Side-chain substitutions in a minibinder against thiamine-phosphate synthase

Target, thiamine-phosphate synthase from Acidobacteriota: MKITNQIGEPLIYLITEGEMTAENFTEKESRTLEIIKRAVQAKISLIQIREKKLSARLVFELASKAAEITRGTKTKLLINDRADIAFAANAEGVHLTSNSLSAATVRQNFPPHFIVGVSAHTIKEARAAKRQKADFITFSPIFFSFGKGKPQGLEKLREVCETLKPFPVVALGGIDETNYKSVLENGASGFAAIRFLNESFHHRNTEAEKTFEKIRDE

Starting minibinder, 68 residues: MKVETVEGHLKITLDDGNKMVVNGDSSEKEIEKLKELIKSSDTKKIAKKALKIALKELEKRLKKLKKS

Folding the sequences together gives this model.
């Protein structure tokens, strides 16, 4: 519905690099906003601002500028964790993690069009997010991802997708050009990536833009 | 209008029925963030109403903490 309203198109979910600090904010903000502009031009489905090292004030500043770029487009902007910052900055929604407000609380206390994504790492968490009226989950990590737990693999992804269907499951963790098709083939509604997608849009590469148009159309 | 606690945060319900949940951390950094959000022209008007109420409550809580 709010994020699966295009039949036959996978959800592509760009997550920001997570390397911004107060020290590098001016430089990294410019780079991040340019990546967001290009992702919007390529009609990427979702963008998450996930910058855990920034203060709430700097997250708000970045979110406000990003929301001006995504407003009126098909690309939906989500803010990691902080539903209040997302709402105040005019982002389309929030992406919740284990330390965040519950999806049920966000659903009950923000407007109904506010998009709620939830990070899930087990089928139990995935089921809870659906019960609590999240709009979608990320299920992670599917493949090896440095600093993350053991990969869940495609078999577990398939199980979660089959259990929750038609509820959207977005695969995350170690996804790149060589393996994204496999998560779609196993029932995922789409995929999320950090390095793969940020690098694709950083270099102003026409071939990268054509690649995402191809992925979207498949 | 009402101020309630939910999951450790401030649930603000306005007189027109609009709601939001505001981070309940009464640290000086979070209070400064609220003041900046309220002042900014980029902030949604309905959010500003709720943020002003939340700010008043968080300032009260911070004052109590400093007296302990």
């Amino acid at each position: 519905m709010k994020i699966t309203n295009q039949i036959g198109e996978p959800l592509i979910y760009l997550i920001t690099e997570g390397e911004m600090t107060a020290e590098n904010f001016t430089e990294k903000e410019s780079r991040t906003l340019e990546i967001i502009k290009r992702a919007v031009q390529a009609k990427i489905s979702l963008i998450q601002i996930r910058e855990k090292k920034l203060s709430a004030r700097l997250v708000f500043e970045l979110a406000s500028k990003a929301a001006e770029i995504t407003r009126g487009t098909k690309t939906k902007l989500l803010i990691n964790d902080r539903a209040d910052i997302a709402f105040a900055a005019n982002a389309e929604g929030v992406h919740l993690t284990s330390n965040s407000l519950s999806a049920a609380t966000v659903r009950q206390n923000f407007p109904p069009h506010f998009i709620v994504g939830v990070s899930a790492h087990t089928i139990k968490e995935a089921r809870a997010a659906k019960r609590q009226k999240a709009d979608f989950i990320t299920f992670s990590p599917i493949f090896f991802s440095f600093g993350k737990g053991k990969p869940q693999g495609l078999e577990k992804l398939r199980e979660v997708c089959e259990t929750l269907k038609p509820f959207p499951v977005v695969a995350l963790g170690g996804i790149d050009e060589t393996n994204y098709k496999s998560v779609l083939e196993n029932g995922a509604s789409g995929f999320a990536a950090i390095r793969f997608l940020n690098e694709s849009f950083h270099h102003r590469n026409t071939e990268a833009e054509k690649t995402f148009e191809k992925i979207r159309d498949e | 209008m009402k101020v309630e606690t939910v999951e450790g945060h401030l649930k603000i319900t306005l007189d027109d029925g609009n709601k939001m949940v505001v981070n309940g951390d009464s640290s000086e950094k979070e209070i400064e963030k609220l003041k900046e959000l309220i002042k900014s022209s980029d902030t949604k008007k309905i959010a500003k109403k709720a943020l002003k109420i939340a700010l008043k409550e968080l300032e009260k809580r911070l004052k109590k903490l400093k007296k302990s």

The site spans helices and loops of the target. It offers nonpolar surface at F60, F87, A88, L101 and F110, charges at R57, E68, R82 and D84, and polar groups at S64, S102, T105 and N109. The binder meets it with three strands, two helices and their connecting loops.

All structures and binding outcomes here are computational predictions, and none has been measured. Each design is compared with the parent sequence, meaning the best sequence up to that point. Substitutions are always in the binder.

1. M20Q, in the third strand, scores far below the parent sequence. The original methionine lies against target D84, F87 and F110, and its backbone hydrogen-bonds to that of target N109. With glutamine, no reliable complex is predicted. The side chains are similar in length, so the likely problem is a polar amide facing two aromatic rings.

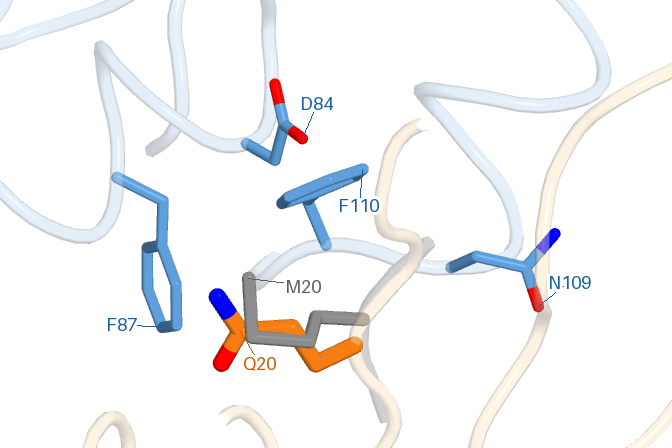
M20Q is overlaid on the parent's pose near target D84, F87, N109 and F110, with the old side chain gray, the new one orange and target residues blue. Dashes in these pictures mark polar contacts in a single prediction; a bond that most other predictions lack is treated as absent in the text.

2. With K19Q, one position earlier on the strand, predicted binding is much weaker. The lysine rests against target N109, whereas the glutamine variant cannot be placed on the target with confidence. Lysine's charge or reach may matter, although its modest contact does not explain so large a loss.

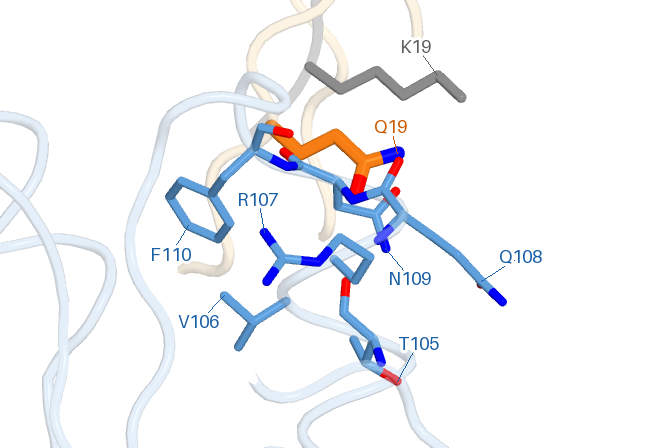
K19Q is overlaid on the parent's pose beside target residues T105 through F110.

3. V22L+E30D, in the third strand and first helix, ranks far worse. In the parent sequence, V22 only grazes target D84, while E30 forms a salt bridge with target R82. The variant has no dependable binding geometry. Leucine may crowd its surroundings, and the shorter aspartate may fall short of the arginine, but this design cannot separate the two effects.

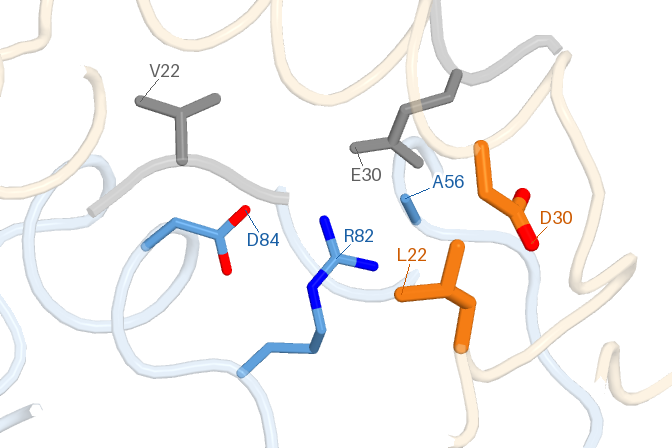
V22L+E30D is shown with target A56, R82 and D84.

4. D42K, in the loop between the helices, is expected to enhance affinity. The aspartate touches target S64 but holds its negative charge near target E68. Lysine keeps the serine contact and forms a salt bridge with the glutamate, so the gain plausibly comes from turning repulsion into attraction. D42K is carried forward.

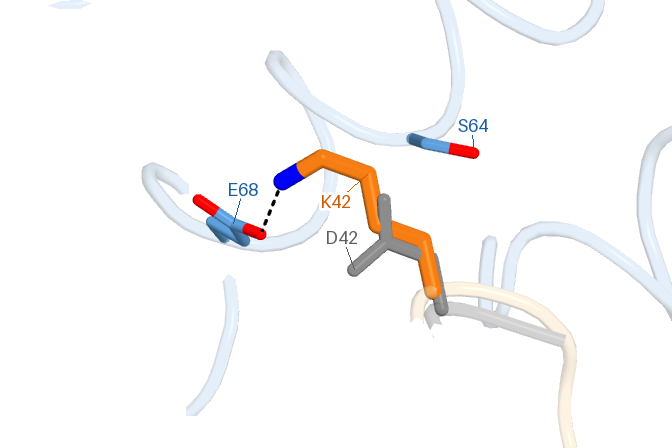
D42K is shown with target S64 and E68.

5. E36S+L37I, in the first helix, is predicted to bind much more tightly. Serine still touches target R57 but gives up the glutamate's salt bridge to it, and isoleucine, like leucine, sits against target F60. The bridge from binder E30 to target R82 also disappears. These contacts do not explain the gain. Isoleucine may fit the ring better, but neither substitution is tested alone. Both enter the parent sequence.

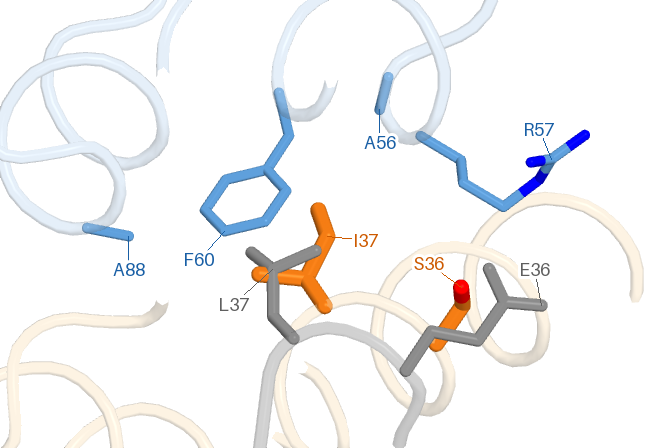
E36S+L37I is shown with target A56, R57, F60 and A88.

6. M20K+K33L scores far below the parent sequence and yields no trustworthy model of the complex. Lysine puts a charge where methionine meets target F87 and F110, while leucine replaces a first-helix lysine that lies along target S55 and R57. Either could contribute, though the result agrees with design 1 in suggesting that binder position 20 needs a nonpolar side chain.

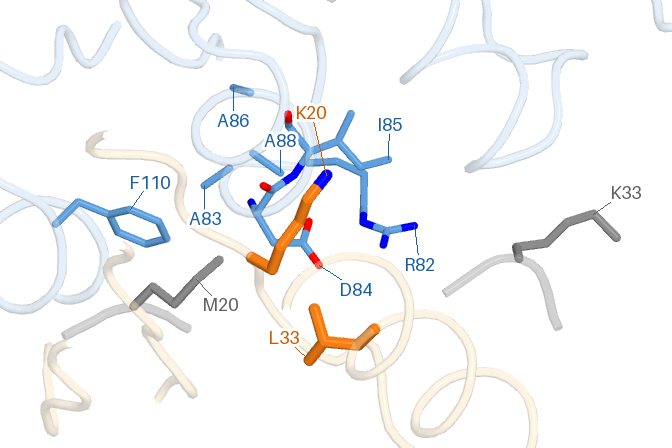
M20K+K33L is overlaid on the parent's pose near target R82, D84, A88 and F110.

7. E30D on its own is expected to reduce affinity sharply. In the current parent sequence, E30 only brushes target A56 and R82, yet shortening it by one methylene leaves the binder without a confident placement. Such light contacts do not account for this. Aspartate's lower helix propensity or shorter reach toward the arginine may be responsible.

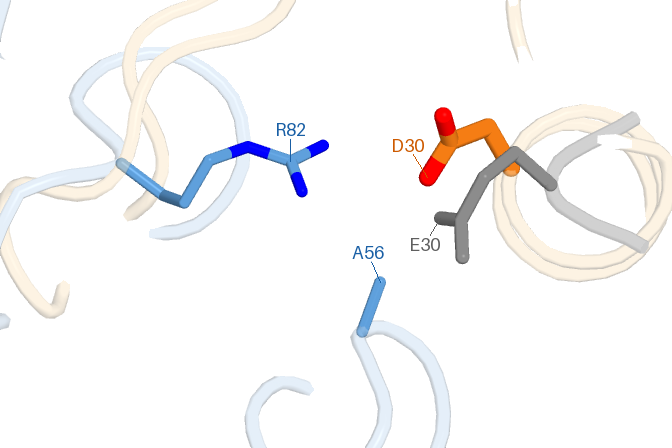
E30D is overlaid on the parent's pose near target A56 and R82.

8. V6L, in the first strand, ranks far worse than the parent sequence. Both side chains contact target T105, but the neighboring binder residue E7 loses its hydrogen bonds to the side chain and backbone of target S102. The larger leucine probably shifts the adjoining loop. A substitution can thus preserve its own contact while disturbing a neighbor's.

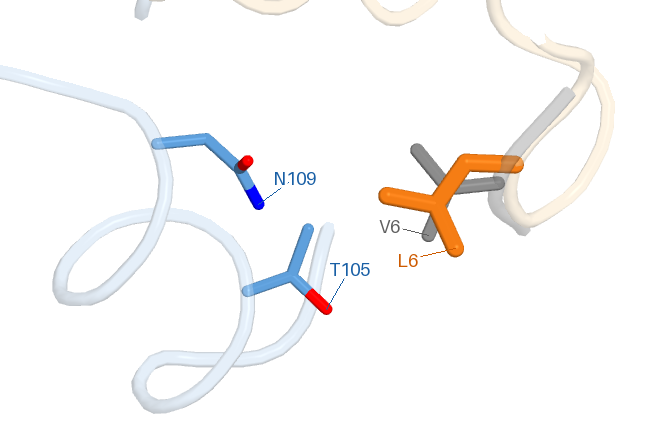
V6L is shown with target T105 and N109.

9. For V22K, predicted binding is far weaker. Valine makes only marginal contact with target D84, and although lysine might seem a natural partner for that acid, no convincing complex emerges. Both leucine in design 3 and lysine here remove a compact, β-branched residue, so valine may serve mainly to support the binder's own strand.

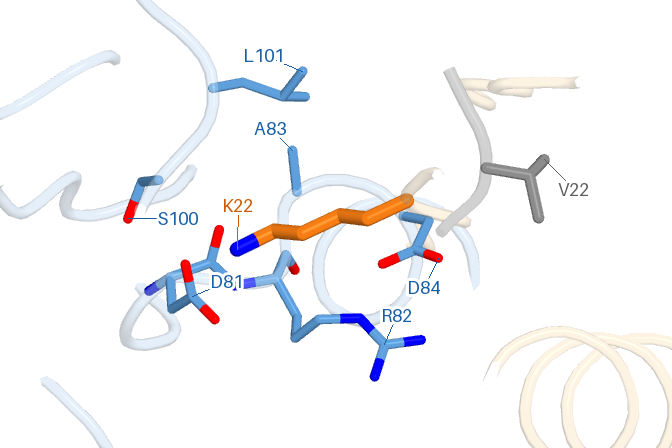
V22K is overlaid on the parent's pose near target D81, R82, D84 and L101.

10. I37V scores below the parent sequence. Valine still reaches target F60 and is β-branched like isoleucine, but it has one carbon fewer. It probably covers the aromatic surface less completely.

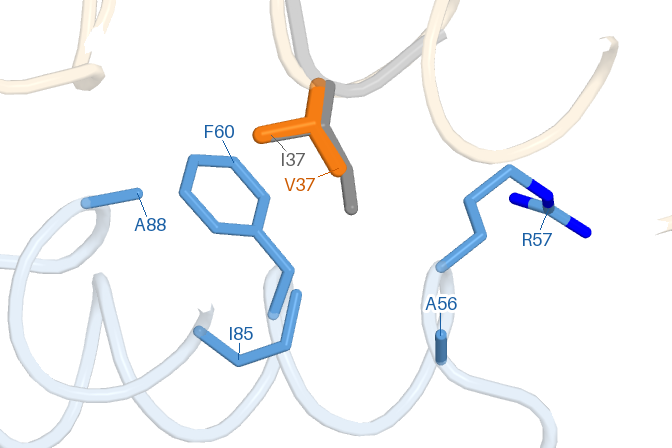
I37V is shown with target F60 and nearby A56, R57, I85 and A88.

11. N23Q+A47L is predicted to bind much more weakly. In the loop after the third strand, N23 touches target R82 and makes a backbone hydrogen bond to target D84. Glutamine keeps these and adds others, including hydrogen bonds to the target backbone at D81, A83 and D84. In the second helix, leucine meets target F87 and A88, as alanine does. Elsewhere, binder E30 regains its bridge to target R82, but binder K33 approaches that same positive charge, and binder V6, K33 and K44 lose contact with target T105, S55 and F87, respectively. The added bulk may displace the binder at a cost that outweighs the new bonds, though neither substitution can be singled out.

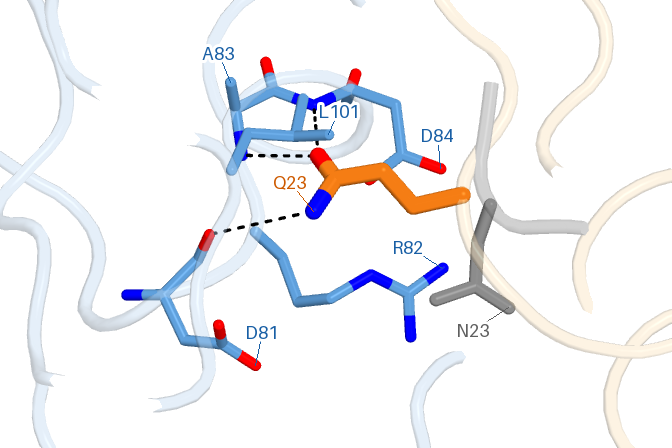
N23Q is shown with target D81, R82, A83, D84 and L101.

12. E30D+I37M ranks worse than the parent sequence. Aspartate loses even the glutamate's light contacts, while methionine keeps target F60 and also reaches target I85. Binder K33 leaves target S55 and R57 and comes near the like charge of target R82. The loss is smaller than with E30D alone, so methionine may partly compensate, but its effect by itself is unknown.

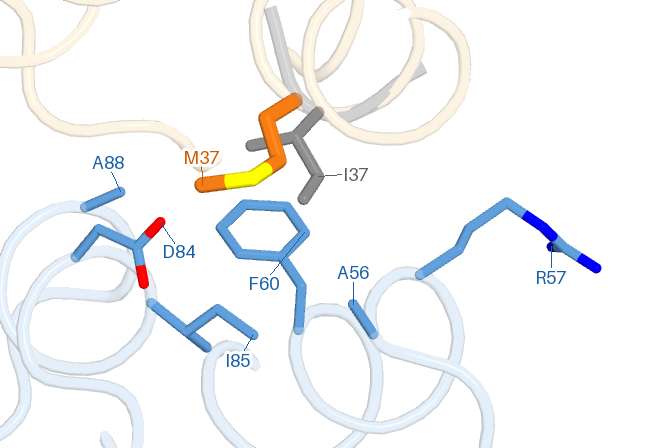
I37M is shown among target residues including F60, D84, I85 and A88.

13. With K33D, predicted binding is stronger. Where lysine simply lies against target S55 and R57, aspartate contacts target A56 and R57 and hydrogen-bonds to their backbone. The salt bridge from binder E30 to target R82 also returns. Target A56 and R57 appear to begin a helix, where free backbone NH groups suit a short carboxylate, so aspartate probably acts as a helix cap. K33D joins the parent sequence.

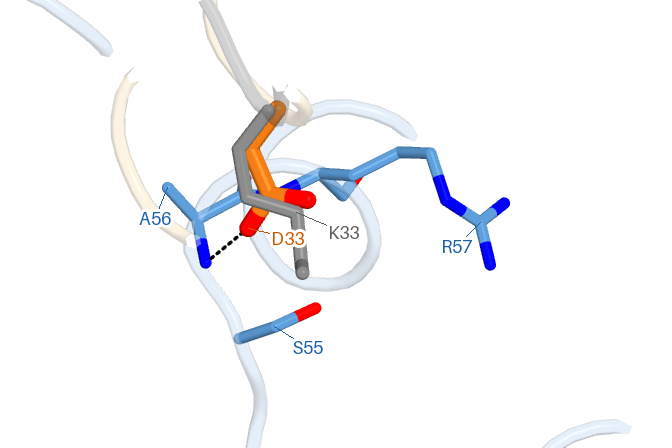
K33D is shown with target S55, A56 and R57.

14. N23Y scores about level with the parent sequence. Tyrosine, like asparagine, leans on target R82 and keeps the backbone hydrogen bond to target D84. That bond needs no particular side chain, which may explain the tolerance, and the ring finds no new partner. N23 is retained.

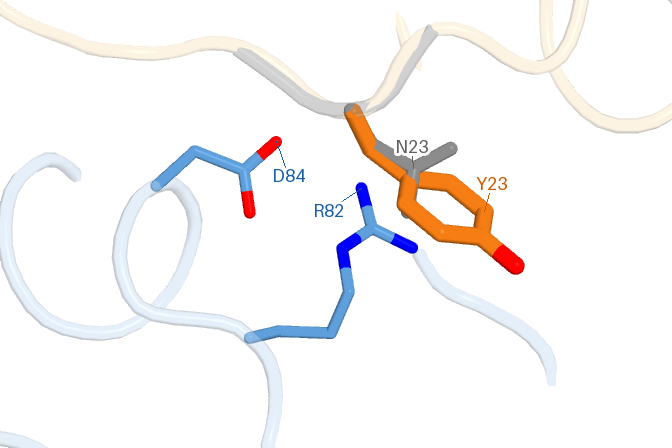
N23Y is shown with target R82 and D84.

15. I37R leaves predicted affinity essentially unchanged. Arginine maintains the contact with target F60, presumably through its aliphatic stem, but brings a positive charge near target R82. Target R57 gains a salt bridge from binder D33 and trades packing with binder S36 for a hydrogen bond. Meanwhile, binder T43 loses target F60, and binder E30 nears the like charge of target D84. The gains and losses appear to cancel, and I37 stays.

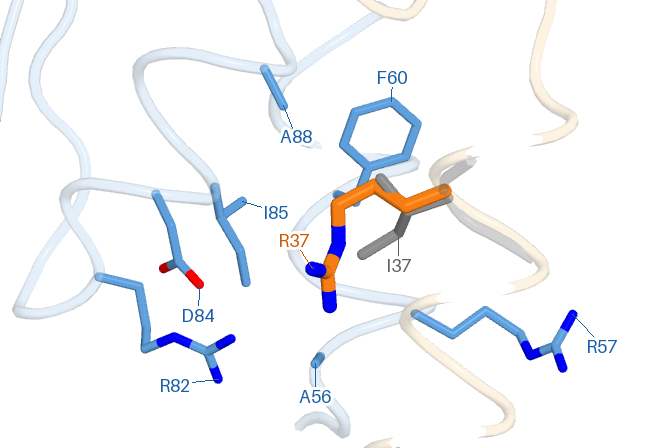
I37R is shown among target residues including R57, F60, R82 and D84.

The best design overall is K33D+E36S+L37I+D42K, which ranks far better than the starting binder and has a confidently predicted interface.

Final sequence: MKVETVEGHLKITLDDGNKMVVNGDSSEKEIEDLKSIIKSSKTKKIAKKALKIALKELEKRLKKLKKS

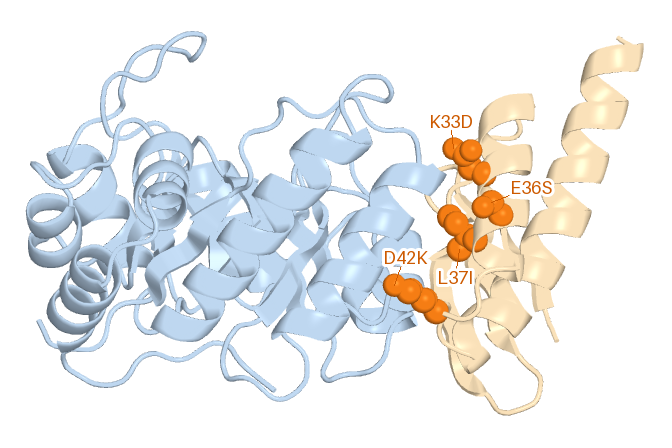
The final complex is shown with the target pale blue, the binder pale orange and the side chains of K33D+E36S+L37I+D42K as orange spheres.

Against this target, the predictions favor a nonpolar center with well-matched polar groups around it. Binder M20, V21, I46 and A47 cover the surface formed by target F87, A88, L101 and F110, and position 20 appears to need a hydrophobic side chain. Against target F60, binder position 37 favors more bulk than valine offers, with isoleucine and arginine ranking alike.

Around this center, the predictions favor lysine at binder position 42 opposite target E68, aspartate at 33 against the backbone of target A56 and R57, and glutamate at 30 within reach of target R82. Serine at binder position 36 is supported only together with I37. They also favor keeping binder K19 beside target N109, V22 in the third strand, and V6 next to E7, which hydrogen-bonds to target S102. Binder position 23 accepts asparagine or tyrosine.

The changes to avoid, as modelled, are a polar residue at binder position 20, glutamine at 19, lysine at 22, shortened side chains at 30 or 37, leucine at 6, an acid facing target E68, and the combination N23Q+A47L. Chemically conservative substitutions can carry large predicted costs here, and extra hydrogen bonds do not ensure a better rank.